# Mutating a helical minibinder against a Knr4/Smi1-like domain

The site on this Knr4/Smi1-like domain-containing protein from Helicobacter anseris mixes acidic side chains with aromatic rings and a few basic groups. A binder must cover the rings while finding partners for charges that are costly to remove from water.

Target sequence: MINRVKTIEDSLKITLPKDYAKFINNIGYYDGEYYEVYGFLESFENIDDYPCVIGVTKRYRKDHPLFKQTEIAIHFDEYLNTIVSIDCEDGAVYNTSFLEKEKIAKNFEEWFKDLLRIENKAIQEEQNL

Starting design, 64 residues: NSALEIAKDRVKRKIHKVAKAIERLERIEASGKNADRLRRMIRALEEIYAELESIYEILEELLQ

Predicted structure:
Amino acid sequence: MINRVKTIEDSLKITLPKDYAKFINNIGYYDGEYYEVYGFLESFENIDDYPCVIGVTKRYRKDHPLFKQTEIAIHFDEYLNTIVSIDCEDGAVYNTSFLEKEKIAKNFEEWFKDLLRIENKAIQEEQNL
Amino acid sequence: NSALEIAKDRVKRKIHKVAKAIERLERIEASGKNADRLRRMIRALEEIYAELESIYEILEELLQ
């Protein structure tokens, strides 16, 4: 059995915050009706490709001047056209646009709970169509 | 190479989003309401999906 967390940590040279590591172990990758959270599953054909957290992070570390080497990319905000990341140094969640970086949650658990709340609301609204 | 990898990721993400939109519309179509309009929308999205798949294949070839 592949150790998902170790694979990510070794590939990206970081230590995952405990809350994101728990997500990786329990879920691995979140593919909702409206929202998506990058991760790692053994079924992924290539860890260097979307939607694997490893591949997406490597791309942003290489090419985005505001994306730190301590960050991991976890979600793309389609509305804002921005990348959402965890900074593994402080465990906080950031939104990075072309020009600026903004802290948007104190940790992954808080951010993911809000994402799921929004996802579930959107699903409920769709059922009323 | 790196720019091509980013372009490939962006196209794959869009393919995924279009597929999700098609699935949602197909569920609404199955309810029977506004079936003709929904069928036209689904067909338009399927054409976009096919075009994005073709672009993805081109990007893969360029990265070999």

The binder meets the target through its first helix. All structures and binding effects described here come from calculation, not experiment. Each variant is built on the best design so far, called the reference, and compared with it. Mutated positions always belong to the binder.

## 1. Positions 5, 9 and 10

E to R at position 5, D to E at position 9 and R to H at position 10 are together predicted to be beneficial. Binder E5 and D9 both formed salt bridges with target R59 but lay near the like-charged target D49. Now E9 pairs with R59 without that repulsion, while R5 pairs with target D63, albeit close to target K62. H10 only grazes the target. Binder K12 gains a bridge to D49, and binder K14 loses one to target E78. Better charge matching may explain the gain, though no mutation is isolated. All three enter the reference.

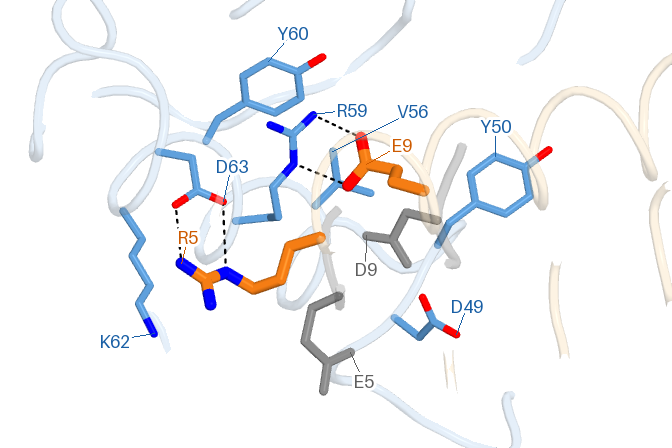
Mutations D9E and E5R near target D49, R59, K62 and D63, with old side chains gray, new ones orange and target residues blue. Dashes in these pictures mark polar contacts in a single prediction; only those that persist from model to model count as bonds in the text.

## 2. Position 31

S to K at position 31 is predicted to be neutral. Neither side chain, late in the first helix, makes a lasting contact with the target, so the added charge apparently has no partner. The reference is unchanged.

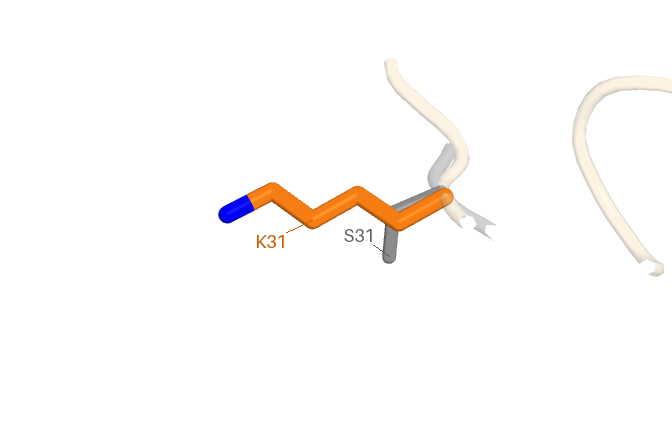
Mutation S31K, with no target residue near enough to draw.

## 3. Positions 13, 16 and 20

The variant with R to Q at position 13, H to G at position 16 and K to S at position 20 scores far below the reference. No reliable binding mode emerges. Binder R13 lay against target Y50 and F76 and paired with target E78, H16 hydrogen-bonded to target D31, and K20 engaged D31 and the target backbone at G32. Two charges disappear and glycine may destabilize the helix, but these effects cannot be separated.

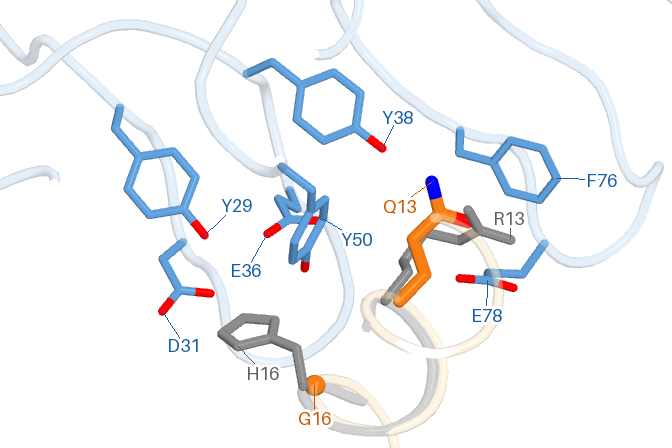
Mutations R13Q and H16G, overlaid on the reference pose near target D31, Y50, F76 and E78.

## 4. Position 20

K to Q at position 20 is predicted to be severely damaging, and leaves the binder's placement uncertain. Lysine forms a salt bridge with target D31 and a hydrogen bond to the backbone of target G32. Glutamine can donate hydrogen bonds but is shorter and uncharged, which suggests that this loop needs the lysine's charge, its reach or both.

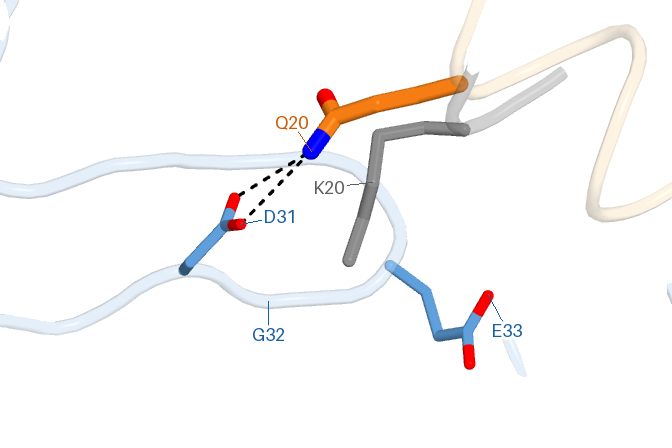
Mutation K20Q beside target D31, G32 and E33.

## 5. Position 17

K to R at position 17 gives a poorer predicted binder. Arginine keeps the hydrogen bond to the backbone of target Y34 and the contact with target E78, and adds a salt bridge to E78. However, the binder shifts: its I6 gains target Y60 and H64, while its K12 loses target D49 and Y50. The bulkier group may force a less suitable fit, although the contacts alone do not settle this.

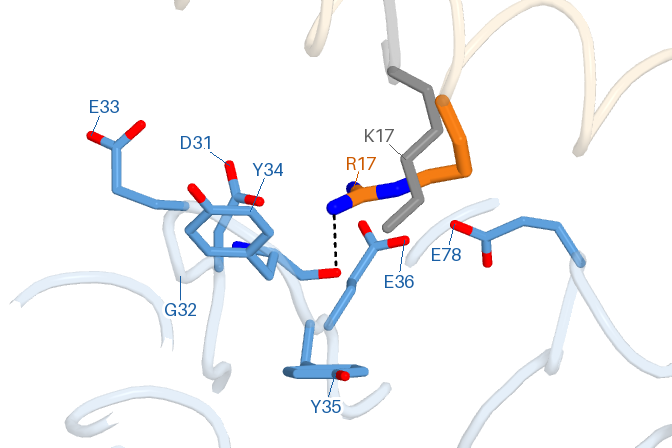
Mutation K17R among target E33, Y34, Y35 and E78.

## 6. Positions 9, 20 and 24

Combining E to D at position 9, K to Y at position 20 and R to I at position 24 ranks far worse. The complex is no longer modelled with confidence. Isoleucine cannot reproduce the side-chain hydrogen bond from binder R24 to the backbone of target E33, and aspartate shortens the reach toward target R59. Given variant 4, losing the lysine that pairs with target D31 may be enough by itself.

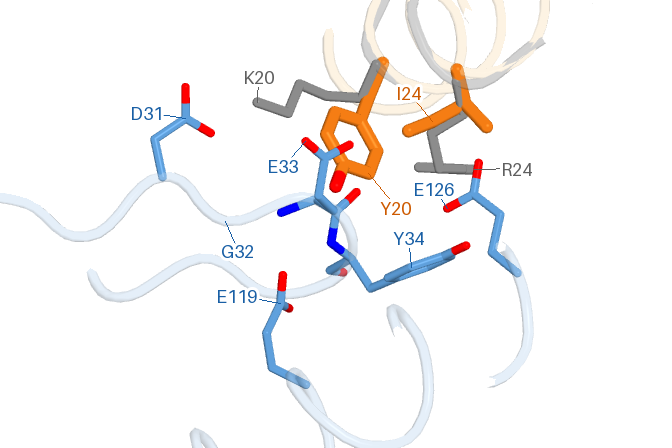
Mutations K20Y and R24I, overlaid on the reference pose near target D31, E33, Y34 and E126.

## 7. Positions 6, 13, 17 and 20

I to S at position 6, R to K at position 13, K to V at position 17 and K to E at position 20 are jointly predicted to be strongly deleterious. No dependable pose remains. Serine offers less surface to target R59 and D63, and valine cannot hydrogen-bond to the backbone of target Y34. Glutamate would also put a negative charge beside target D31, a likely contributor.

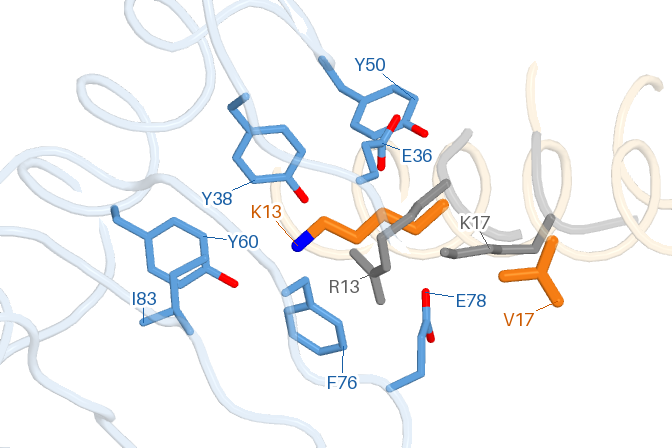
Mutations R13K and K17V, overlaid on the reference pose near target Y50, F76 and E78.

## 8. Positions 5, 6 and 27

R to L at position 5, I to N at position 6 and R to K at position 27 are predicted to be tolerated, with no clear gain. Leucine gives up the bridge to target D63 but also the repulsion from target K62. Asparagine hydrogen-bonds to D63, and lysine preserves the bridge to target E33. Binder K14 also regains its pairing with target E78. Losses and gains may cancel, and the reference stays.

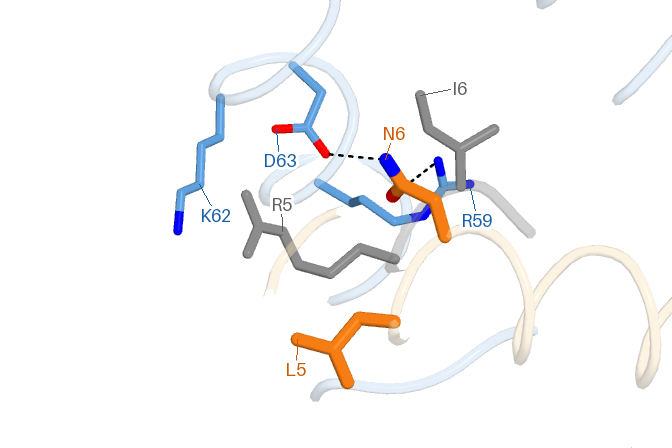
Mutations I6N and R5L beside target R59, K62 and D63.

## 9. Position 7

A to E at position 7 ranks better. Alanine had no stable contact, whereas glutamate hydrogen-bonds to target N81 and rests against target F98. The binder moves, bringing its I6 onto target Y60 and H64 while giving up the bridges from its K12 to target D49 and its R13 to target E78. Since I6 gained the same contacts in variant 5 without benefit, the glutamate's own contacts are the likelier explanation. This variant becomes the reference.

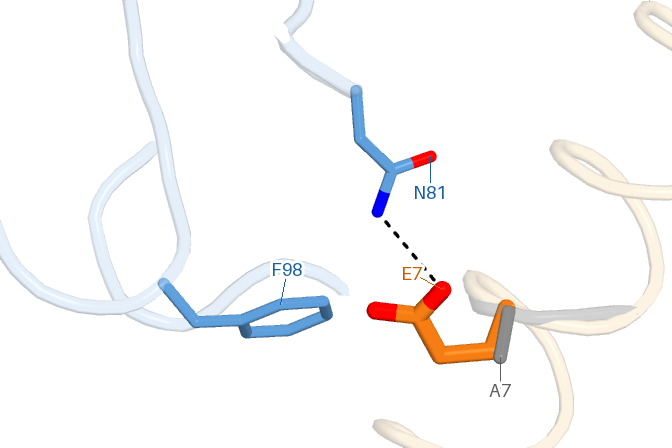
Mutation A7E beside target N81 and F98, with the old binder overlaid on the new pose.

## 10. Position 14

K to R at position 14 scores below the reference. In the current pose, lysine lies against target F76, E78 and N81 and hydrogen-bonds to N81. Arginine retains all of this and adds a hydrogen bond to the E78 backbone, while binder R13 gains a bridge to target E36. These contacts do not account for the decline, and lysine is kept.

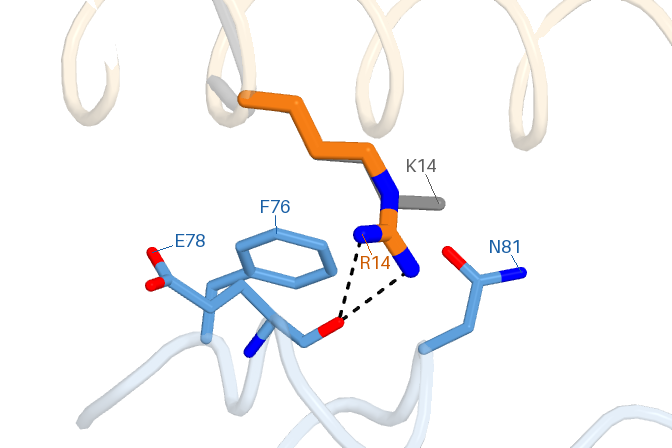
Mutation K14R beside target F76, E78 and N81.

## 11. Position 9

For E to R at position 9, the predicted effect is highly deleterious. The binder no longer settles into a credible pose. Glutamate formed a salt bridge with target R59, so reversing the charge probably replaces an attraction with a repulsion between two arginines.

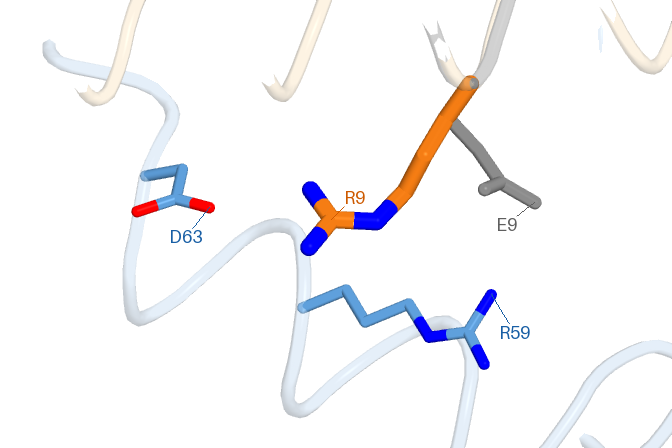
Mutation E9R, overlaid on the reference pose near target R59 and D63.

## 12. Positions 3, 6, 10 and 24

A to V at position 3, I to Y at position 6, H to L at position 10 and R to N at position 24 yield a far poorer predicted binder. Its position on the target is unresolved. Binder A3 touched target F98, and I6 sat among target Y60, D63, H64 and F98, where larger residues may not fit. Leucine cannot make the hydrogen bonds from H10 to target Y60 and N81, and asparagine may fall short of target E33. Any of these could contribute.

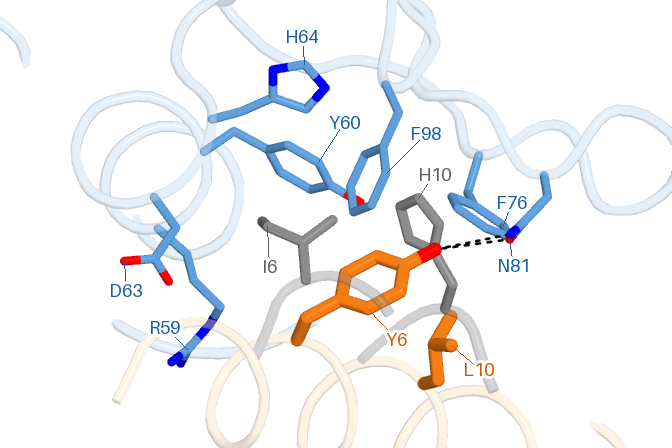
Mutations I6Y and H10L among target Y60, H64, F76, N81 and F98.

## 13. Positions 2, 20 and 38

With S to T at position 2, K to Q at position 20 and L to G at position 38, the design ranks far worse. No convincing complex is obtained. Binder S2 touched target D63, while L38 had no lasting target contact, though glycine could weaken the second helix. The position 20 mutation, which removes the bridge to target D31, had a similar effect alone and is probably sufficient.

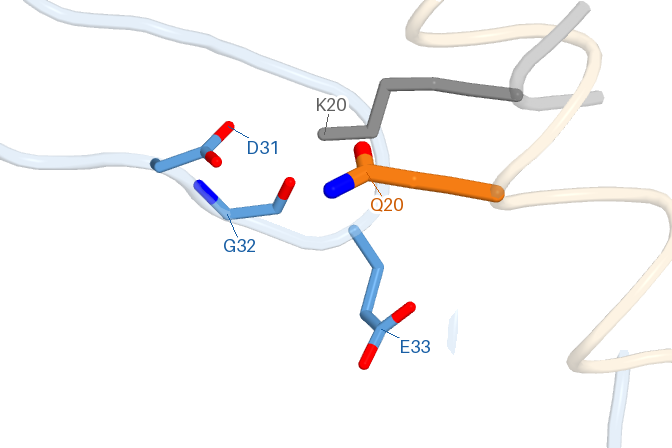
Mutation K20Q near target D31, G32 and E33.

## 14. Positions 2, 3, 28 and 44

S to P at position 2, A to E at position 3, I to L at position 28 and A to D at position 44 are predicted to be advantageous as a set. P2 and E3 maintain the contacts with target D63 and F98. L28 keeps target E126 but loses target L129, and D44, on the second helix, makes no steady contact. Binder R24 gains a salt bridge with E126. That bridge may help, as may proline and glutamate, which both suit the start of a helix. None can be credited alone, and all four mutations are carried forward.

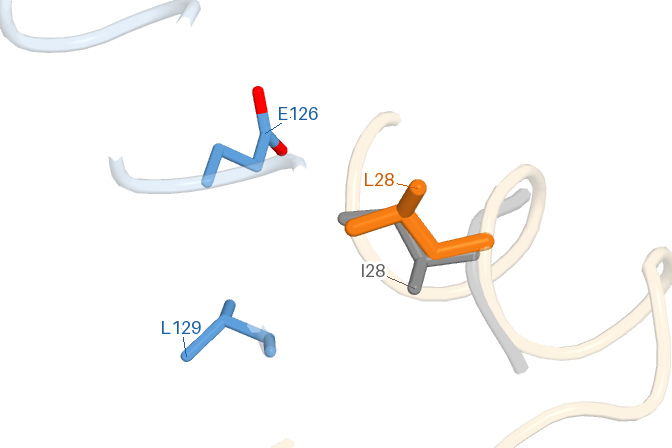
Mutation I28L beside target E126 and L129.

## 15. Positions 9, 13 and 14

The combination of E to D at position 9, R to I at position 13 and K to R at position 14 is predicted to be deleterious. Aspartate still pairs with target R59, isoleucine still covers target Y50 and F76, and R14 again adds a hydrogen bond to the backbone of target E78. The contacts reveal no clear defect, but the position 14 mutation was unfavorable alone and may be so here.

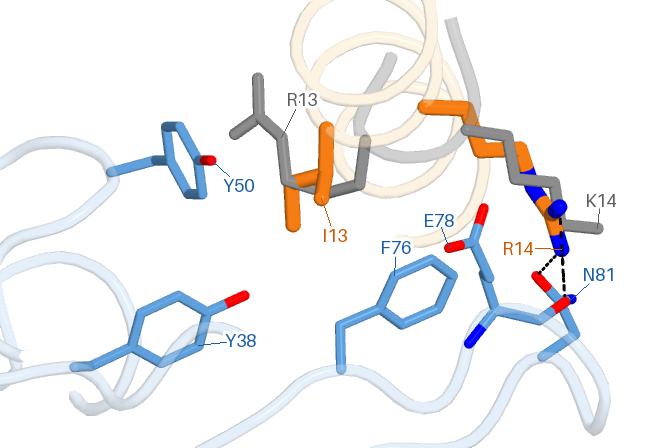
Mutations K14R and R13I near target Y50, F76, E78 and N81.

## 16. Positions 2, 13, 20 and 24

P to Y at position 2, R to W at position 13, K to R at position 20 and R to N at position 24 together score far below the reference. Tyrosine moves from target D63 to P65 and F98, and tryptophan adds contact with target E78. R20 pairs with target D31 and E36 but lacks the hydrogen bond to target G32, while N24 loses target E33, Y34 and E126. The binder shifts, breaking the hydrogen bonds of its E7 and H10. The added aromatic surface apparently cannot offset these polar losses.

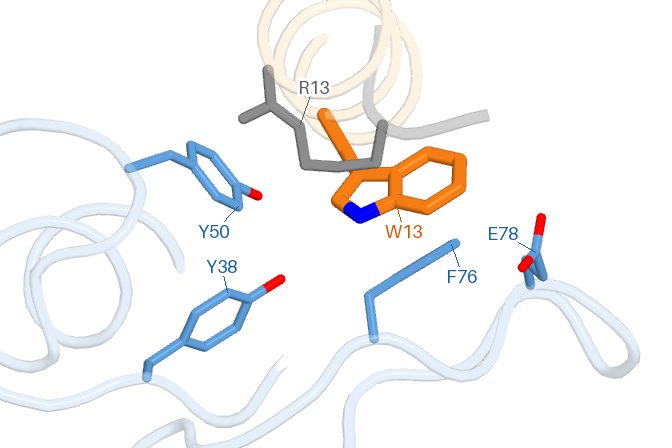
Mutation R13W among target Y38, Y50, F76 and E78.

## 17. Positions 5, 9 and 24

A variant carrying R to D at position 5, E to L at position 9 and R to S at position 24 is a much poorer predicted binder. All three salt bridges, to target D63, R59 and E126 respectively, disappear. Leucine instead rests on target V56 and R59, and serine hydrogen-bonds to target E33 and E126. The helix shifts, and binder E3 and I6 leave target F98. The uncharged replacements seem to be weak substitutes for the ion pairs.

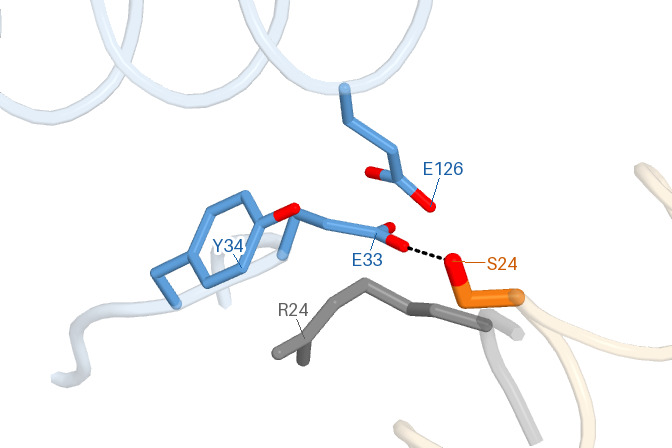
Mutation R24S beside target E33, Y34 and E126.

## 18. Positions 16, 38, 54 and 64

H to K at position 16, L to I at position 38, S to A at position 54 and Q to A at position 64 rank far worse in combination. The modelled placement becomes unreliable. Binder H16 only brushed target Y50, L38 touched target L129, and the other two had no persistent contact. So few interactions do not explain so large a loss.

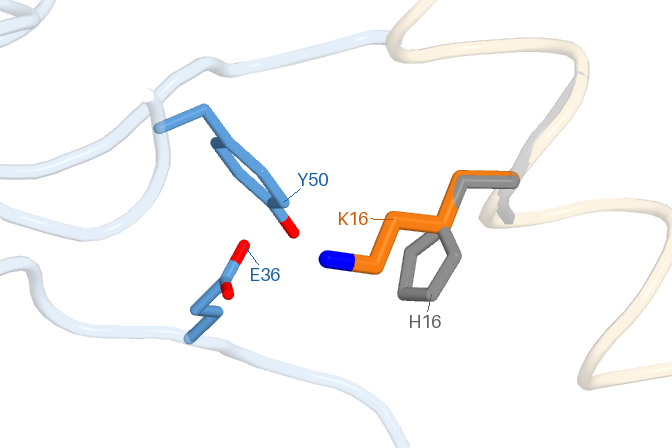
Mutation H16K, overlaid on the reference pose near target E36 and Y50.

## The final design

Variant 14 is the best overall, combining its own mutations with those of variants 1 and 9. It ranks far better than the starting design, and its interface is predicted with confidence.

Final sequence: NPELRIEKEHVKRKIHKVAKAIERLERLEASGKNADRLRRMIRDLEEIYAELESIYEILEELLQ

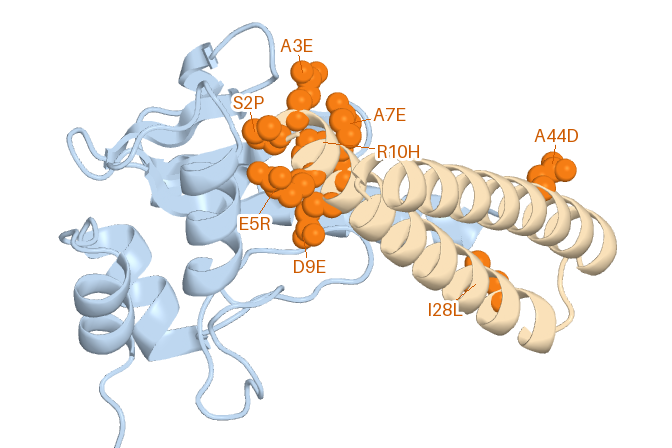
The final complex, with the target pale blue, the binder pale orange and side chains that differ from the start as orange spheres.

## What the predictions favor

The predictions favor a helix whose charges match the target locally. Single mutations give the firmest evidence: lysine at position 20 for target D31 and G32, an acid at position 9 for target R59, and glutamate at position 7 for target N81 and F98. At positions 14 and 17, lysine ranks better than arginine despite making fewer polar contacts.

Support for other positions comes from contacts and combined mutations. Binder I6 fits among target Y60, H64 and F98, H10 hydrogen-bonds to target Y60 and N81, and R13 covers target Y50 and F76. Long basic residues at positions 24 and 27 suit target E33, with R24 also reaching target E126. Positions 5 and 31 appear more permissive.

The predictions argue against replacing binder K20, placing a positive charge opposite target R59, or shortening binder R24, although that last change is never tested alone. Larger side chains and extra contacts are not by themselves a sign of better predicted binding.